Scientist: The target is a bacterial VapC family toxin from a type II toxin-antitoxin system.

Target sequence: MRLLLDTHALLWAVGAPDRLTERVRAALLADHNEISLSIASLWEVAIKVSLQRLELSPDWRASIDNGRARMGARWLAVESNHCVQVAQLPWHHRDPFDRMLIAQAMCEGMTLISRDRAVADYSAPVLW

Starting minibinder: MSLSEIILELVEEMKKTEGIDEAAEAVFEKIEEMVREGKAEEAAELFAEFMNQQFEKWLEENRQ

Folding the sequences together gives this model.
């Protein structure tokens, strides 16, 4: 499977893996799975930290990149076709970065790792 | 929602990040101008390019 973590799953995988389900942890450990983290998630974290909606250590960017490397995950760039796909999504979710992650999963043929039940209403496969 | 509306929504969220410098603000203004001119796809291309470049800048700053 080609996996894309949503922002919450990314933060738990890096800093609190016990909060992930056994199913998600097994999927992240399986050698045949490819793990991606979106740069859109970094922007979402940066915005939330700036708005004081998320409290992280000052070195959180380095911590996330170190966790990415330990998982063997790759950074997924944003492409203009991802933006086009966002515009075509049903209006079920208000956070534009969450919608970007869904759109990326659809465009790239990835399974989205997400706890959010609203994501199940989209065409992208979801694992939790 | 239109591509123009999505791009503007994302730009407005990105402006909430602390430490946005003048170069980043100039890019946001250019994207907004492209949207007003009906160049939504060109705006999306510049938006994606900016997100990726800003990410590379952040990684370089954290390698020190």
């Amino acid at each position: 499977m080609r996996l894309l973590l949503d922002t919450h799953a990314l933060l738990w995988a890096v800093g609190a893996p016990d909060r992930l389900t056994e199913r998600v942890r097994a999927a992240l450990l399986a050698d045949h799975n490819e793990i991606s983290l979106s740069i859109a998630s970094l922007w979402e974290v940066a915005i939330k930290v700036s708005l004081q909606r998320l409290e992280l250590s000052p070195d959180w960017r380095a911590s996330i990149d170190n966790g990415r490397a330990r998982m063997g995950a790759r950074w997924l760039a944003v492409e203009s076709n991802h933006c086009v796909q966002v515009a075509q999504l049903p209006w079920h979710h208000r956070d534009p970065f969450d919608r970007m992650l869904i759109a990326q999963a659809m465009c790239e043929g990835m399974t989205l790792i997400s706890r959010d039940r609203a994501v199940a209403d989209y065409s992208a496969p979801v694992l939790w | 929602m239109s591509l123009s509306e999505i791009i503007l929504e994302l730009v407005e969220e990105m402006k909430k990040t602390e430490g946005i410098d003048e170069a980043a603000e100039a890019v946001f203004e250019k994207i907004e101008e492209m949207v007003r001119e009906g160049k939504a796809e060109e705006a999306a291309e510049l938006f994606a390019e900016f997100m990726n470049q800003q990410f590379e800048k952040w990684l370089e700053e954290n390698r020190q």

All structures and binding effects here are computed rather than measured, and may be mistaken.

Which binds more strongly, the starting design or a variant with Glu18 to Gln, Phe47 to Lys and Asn62 to Leu?

Colleague: The starting design, by a wide predicted margin, so it remains the parent. Its loop residue Glu18 contacts target Ser50, while Phe47 and Asn62 in helix 3 meet target Cys83 and Arg61. The variant has no reliable pose; placing charged lysine in a nonpolar contact may contribute.

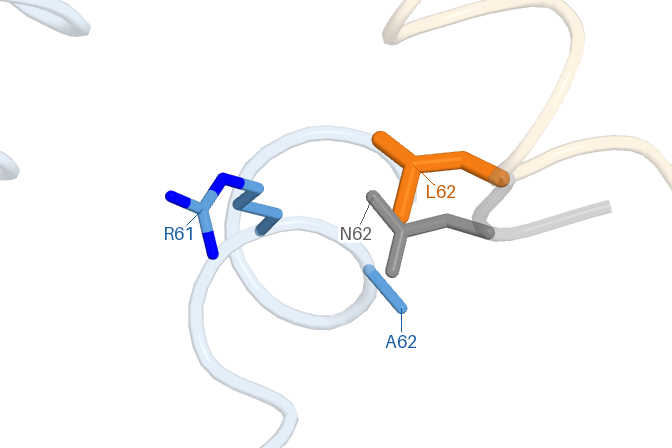
Asn62 to Leu, overlaid on the parent's pose near target Arg61 and Ala62, with the old side chain gray, the new orange and target residues blue. Dashes in these pictures mark polar contacts in a single prediction; the text counts only contacts that most of the models share.

Scientist: Is the binder worse after Ser2 to Thr, Glu13 to Arg and Thr17 to Pro?

Colleague: Yes, it is predicted to be far worse and cannot be placed confidently. In the parent, Ser2 grazes target Ala87, Glu13 in helix 1 meets target Phe97, and Thr17 meets target Ala46. Proline might distort the loop following that helix.

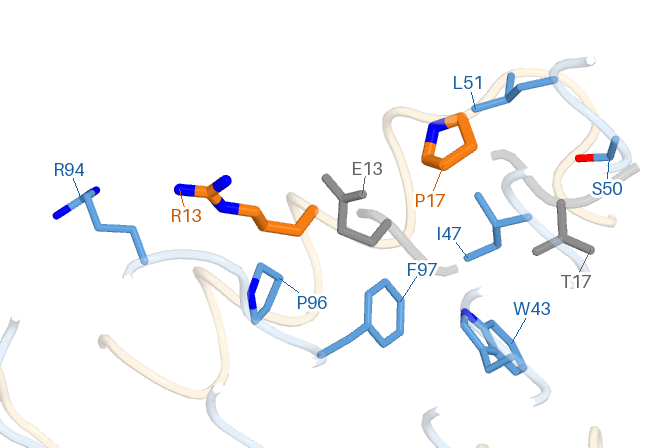
Glu13 to Arg and Thr17 to Pro, with target Trp43, Pro96 and Phe97.

Scientist: How do Ala48 to Arg and Asn52 to Trp affect affinity?

Colleague: Predicted affinity falls sharply, leaving no dependable pose. In helix 3, Ala48 lies against target Val78 and Glu79, and Asn52 hydrogen-bonds to that valine's backbone. Both replacements may be too bulky there.

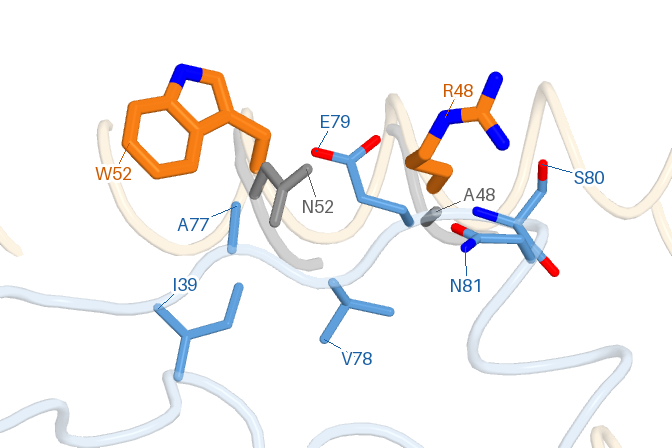
Ala48 to Arg and Asn52 to Trp, overlaid on the parent's pose near target Ala77, Val78 and Glu79.

Scientist: What's the outcome of Leu10 to Ala and Phe47 to Met?

Colleague: A large predicted reduction, with the pose uncertain. Leu10 in helix 1 covers target Pro96 and Phe97, a patch alanine is probably too small for. The aromatic ring against target Cys83 also disappears.

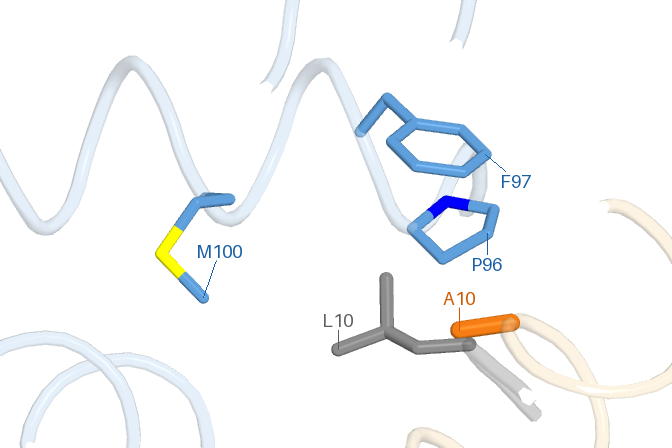
Leu10 to Ala, with target Pro96, Phe97 and Met100.

Scientist: What do Ile6 to Trp, Ala48 to Tyr and Phe50 to Trp do?

Colleague: They severely impair modelled binding, and no convincing pose emerges. Ile6 in helix 1 rests on target Val86 and Ala87, Ala48 on target Val78, and Phe50 on target Trp43. Enlarging all three may crowd the interface.

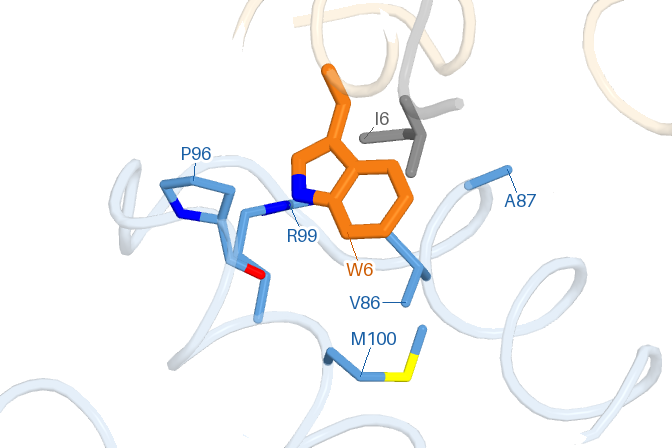
Ile6 to Trp, with target Val86, Ala87 and Pro96.

Scientist: Which way does binding move with Glu13 to Arg and Thr17 to Ala?

Colleague: Far downward, in the prediction. Arg13 touches target Pro96 as well as Phe97, and residue 17 shifts from target Ala46 to Trp43. Binder Ile7 leaves target Cys83 and binder Glu9 loses its salt bridge to target Arg99, suggesting that helix 1 is disturbed.

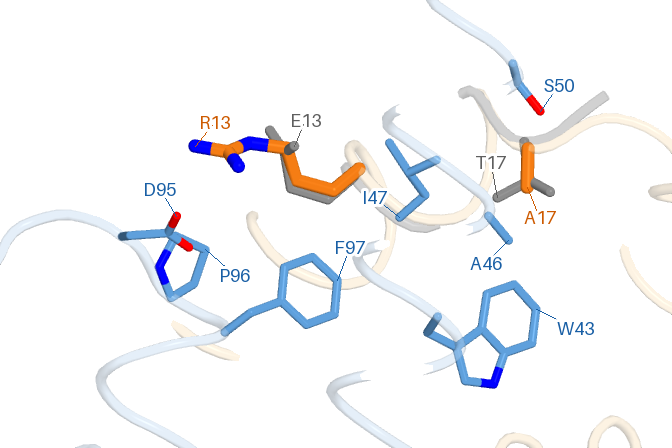
Glu13 to Arg and Thr17 to Ala, with target Trp43, Ala46 and Phe97.

Scientist: How do Leu3 to Ile, Asn52 to Gln and Leu59 to Glu rank against the parent?

Colleague: The parent is predicted to be far stronger, and the variant's placement is unclear. Leu3 in helix 1 normally meets target Cys83 and Val84. Gln52 may miss the bond to the target backbone, while Glu59 puts negative charge where leucine meets target Asp65.

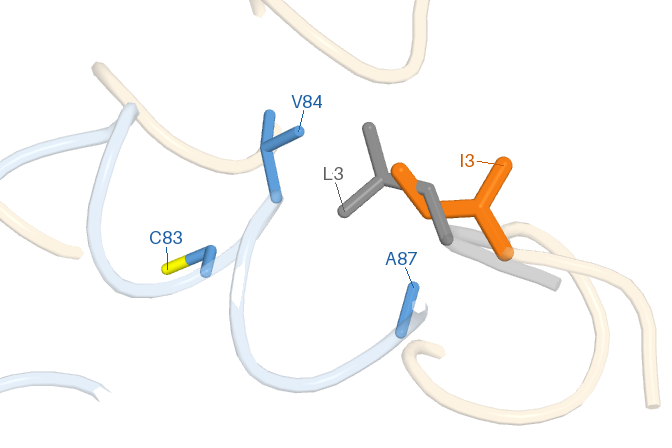
Leu3 to Ile, overlaid on the parent's pose near target Cys83, Val84 and Ala87.

Scientist: Is binding worse after Met1 to Gln and Ile6 to Val?

Colleague: No, it is predicted to be better, and this becomes the parent. At the N-terminus, Gln1 keeps the contact with target Trp91 and adds a hydrogen bond to target Arg99. The smaller Val6 still covers target Val86 and Ala87. Either substitution could be responsible.

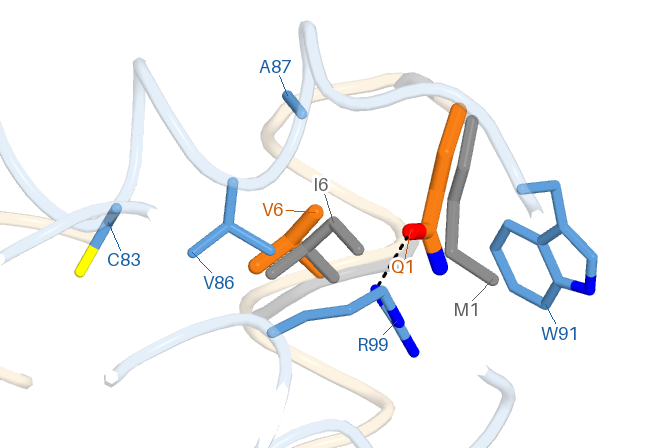
Met1 to Gln and Ile6 to Val, with target Val86, Trp91 and Arg99.

Scientist: What effect do Glu45 to Arg and Phe55 to Tyr have on affinity?

Colleague: None discernible in the prediction, so the parent stays. In helix 3, residue 45 only brushes target Ser80 either way. Tyr55 loses target Trp75 but keeps target Ile39 and Leu42, so its ring seems an adequate stand-in.

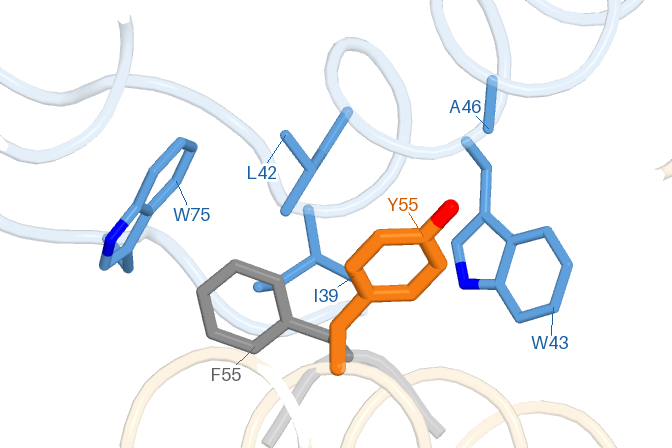
Phe55 to Tyr, with target Ile39, Leu42 and Trp75.

Scientist: What comes of Glu13 to Leu, Lys16 to Glu and Asn52 to Gln?

Colleague: A reduction in predicted binding. Residues 13 and 16 keep their partners, but Gln52 loses the hydrogen bond to target Val78, perhaps because its longer side chain misplaces the amide. Binder Glu9 also loses its salt bridge.

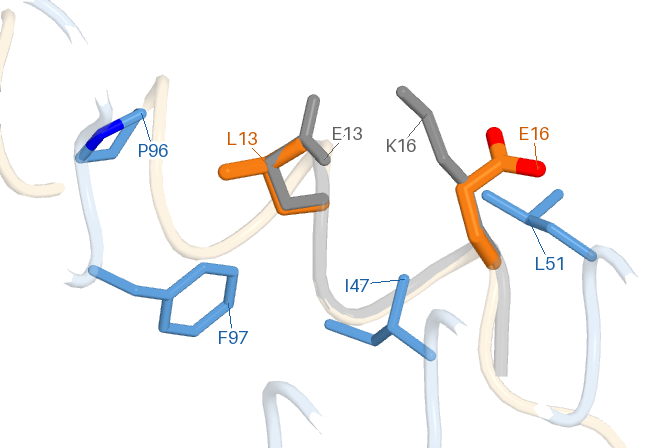
Glu13 to Leu and Lys16 to Glu, with target Leu51, Pro96 and Phe97.

Scientist: Explain what Met51 to Phe and Asn62 to Glu do.

Colleague: They impair predicted binding. In helix 3, Phe51 adds target Ile39 and Phe97 to its neighbours, and Glu62 forms a salt bridge with target Arg61. Met51's backbone hydrogen bond with target Trp43 is lost, but the contacts don't clearly explain the decline.

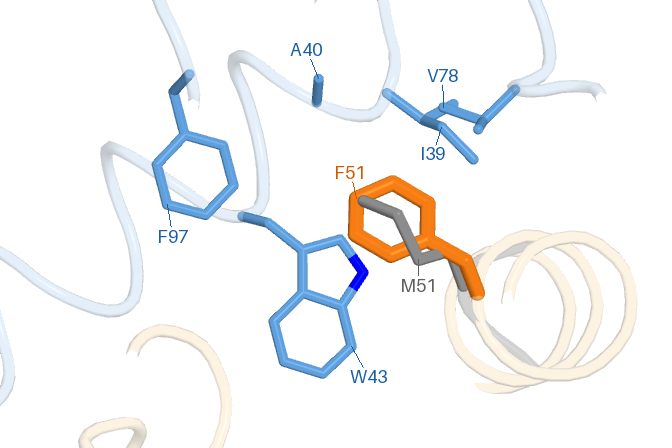
Met51 to Phe, with target Ile39, Trp43 and Phe97.

Scientist: Where does binding go with Ile20 to Asp, Glu45 to Asn and Trp58 to Val?

Colleague: Steeply downward as modelled, with no trustworthy pose. Loop residue Ile20 and Trp58 in helix 3 both lean on target Trp43. Charging one and shrinking the other probably strips away nonpolar packing.

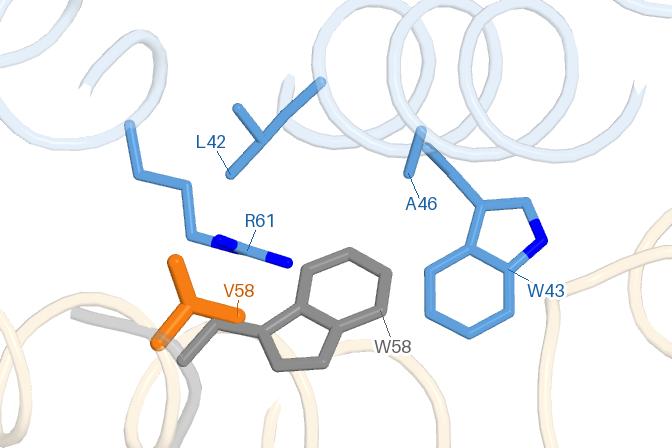
Trp58 to Val, with target Leu42, Trp43, Ala46 and Arg61.

Scientist: Which is stronger, the parent or a variant with Met14 to Phe and Phe55 to Val?

Colleague: The parent, by a large computed margin. Phe14 in helix 1 stays on target Trp43, while Val55 trades target Trp75 for Trp43. Binder Leu10 loses target Pro96 and Phe97, so the size changes may unsettle packing further away.

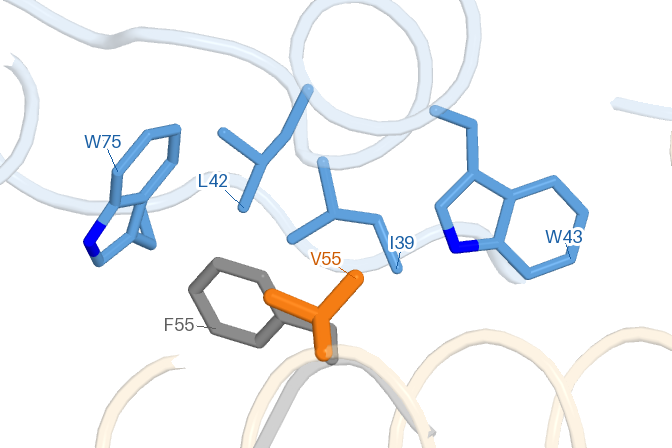
Phe55 to Val, with target Ile39, Leu42, Trp43 and Trp75.

Scientist: Is the binder worse with Leu10 to Phe and Leu59 to Met?

Colleague: No, it is expected to bind better, and both carry forward. Phe10 keeps target Pro96 and Phe97 and reaches Met100, plausibly filling that hydrophobic patch more fully. Met59, late in helix 3, stays against target Asp65 and may also contribute.

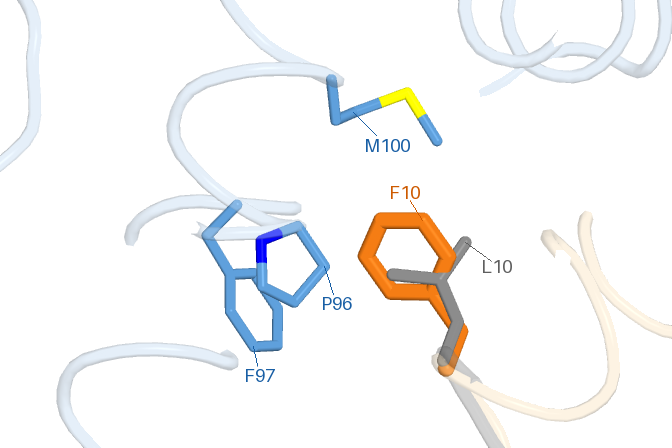
Leu10 to Phe, with target Pro96, Phe97 and Met100.

Scientist: How does affinity respond to Glu13 to Gln, Glu45 to Asp and Asn62 to Ala?

Colleague: Predicted affinity increases, making this the parent. Gln13 stays on target Phe97 without a charge, Asp45 gains a hydrogen bond to target Ser80, and binder Ala62 still touches target Arg61 and Ala62. This step cannot separate their effects.

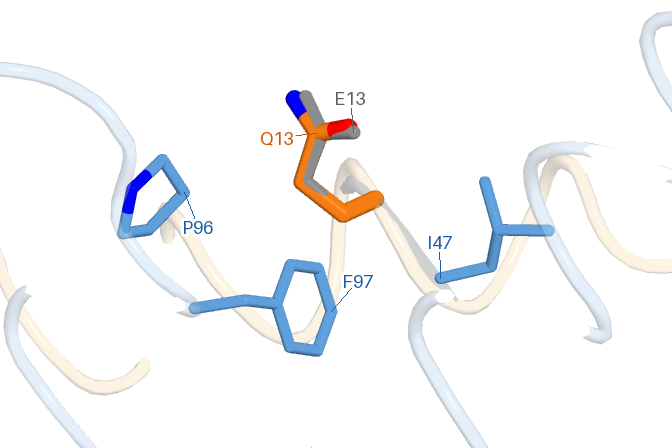
Glu13 to Gln, with target Ile47, Pro96 and Phe97.

Scientist: What's the result of Val6 to Met and Met14 to Trp?

Colleague: A large drop in computed binding. Met6 trades target Ala87 for Cys83. Trp14 stays on target Trp43, but binder Phe50 loses that contact and Gln1 loses its hydrogen bond. The larger side chains may displace their neighbours.

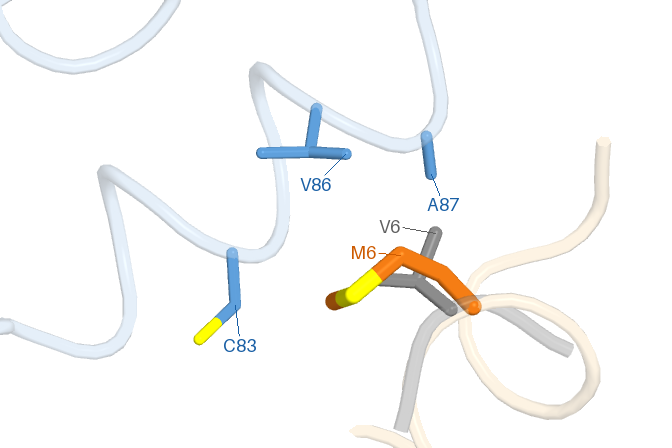
Val6 to Met, with target Cys83, Val86 and Ala87.

Scientist: What do Gln1 to Met and Met59 to Arg do to binding?

Colleague: They are predicted to impair it. Met1 loses the hydrogen bond to target Arg99. Arg59 forms a salt bridge with target Asp65, but gives up packing against target Leu42 and Arg61 and approaches target Arg68, which may repel it.

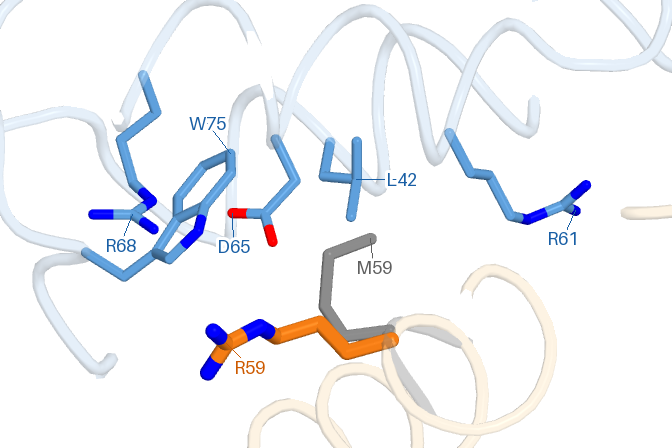
Met59 to Arg, with target Leu42, Arg61, Asp65 and Arg68.

Scientist: Which direction does binding take with Leu3 to Tyr and Phe10 to Ala?

Colleague: Downward, as predicted for the pair. Tyr3 trades target Cys83 for Ala87, and Ala10 loses target Phe97 and Met100, consistent with position 10 needing bulk.

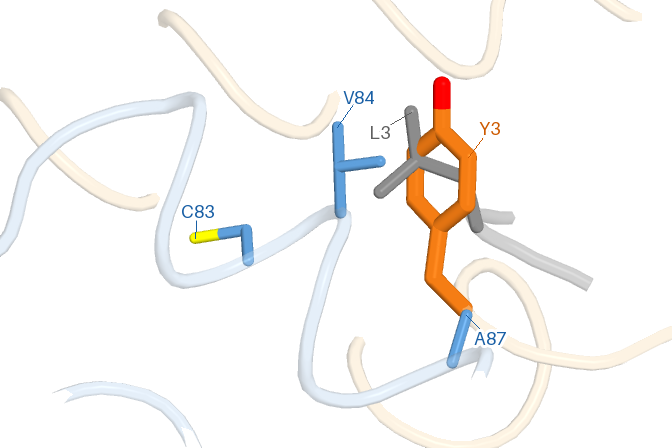
Leu3 to Tyr, with target Cys83, Val84 and Ala87.

Scientist: Rank Glu25 to Leu with Asp45 to Glu against the parent.

Colleague: Their predicted binding looks equivalent, so the parent stays. Residue 25 in helix 2 has no lasting target contact in either form. Glu45 loses the hydrogen bond to target Ser80, suggesting that bond matters little.

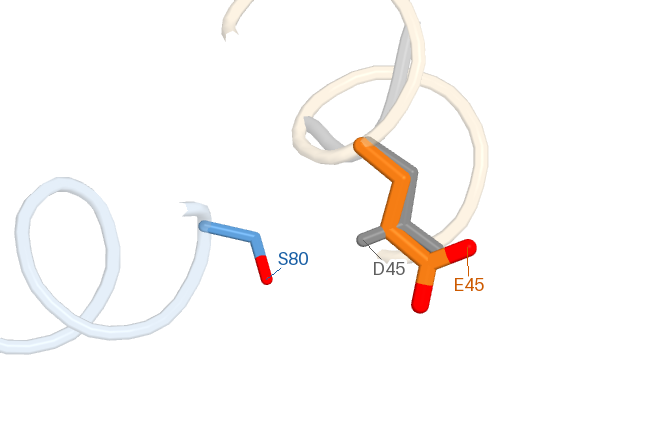
Asp45 to Glu, with target Ser80.

Scientist: Which design is best overall?

Colleague: The current parent, predicted to bind far better than the start. It carries Met1 to Gln, Ile6 to Val, Leu10 to Phe, Glu13 to Gln, Glu45 to Asp, Leu59 to Met and Asn62 to Ala.

Final sequence: QSLSEVILEFVEQMKKTEGIDEAAEAVFEKIEEMVREGKAEEAADLFAEFMNQQFEKWMEEARQ

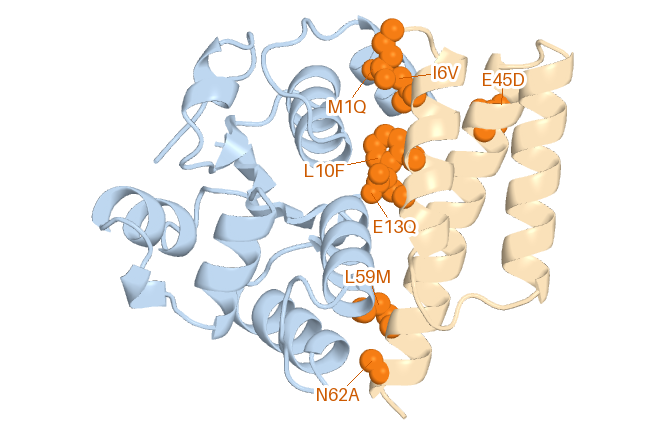
The final complex, with the target pale blue, the binder pale orange and side chains that differ from the start as orange spheres.

Scientist: What does this target want from a binder?

Colleague: The predictions favor a mostly nonpolar face on helices 1 and 3, though grouped substitutions make each preference an inference. In helix 1, that means leucine at 3, compact valine at 6, phenylalanine at 10 against target Pro96, Phe97 and Met100, and neutral glutamine at 13. Binder Met14, Ile20, Phe50, Met51 and Trp58 surround target Trp43, supported by an aromatic ring at 55 and methionine at 59.

They also favor small alanine at 48, asparagine at 52 for the target's Val78 backbone, and glutamine at 1 for target Arg99. Positions 25 and 45 seem tolerant. They disfavor extra bulk at 6, 14, 48 or 52, shrinking 10, 55 or 58, arginine at 13, and charge at 20, 47 or 59.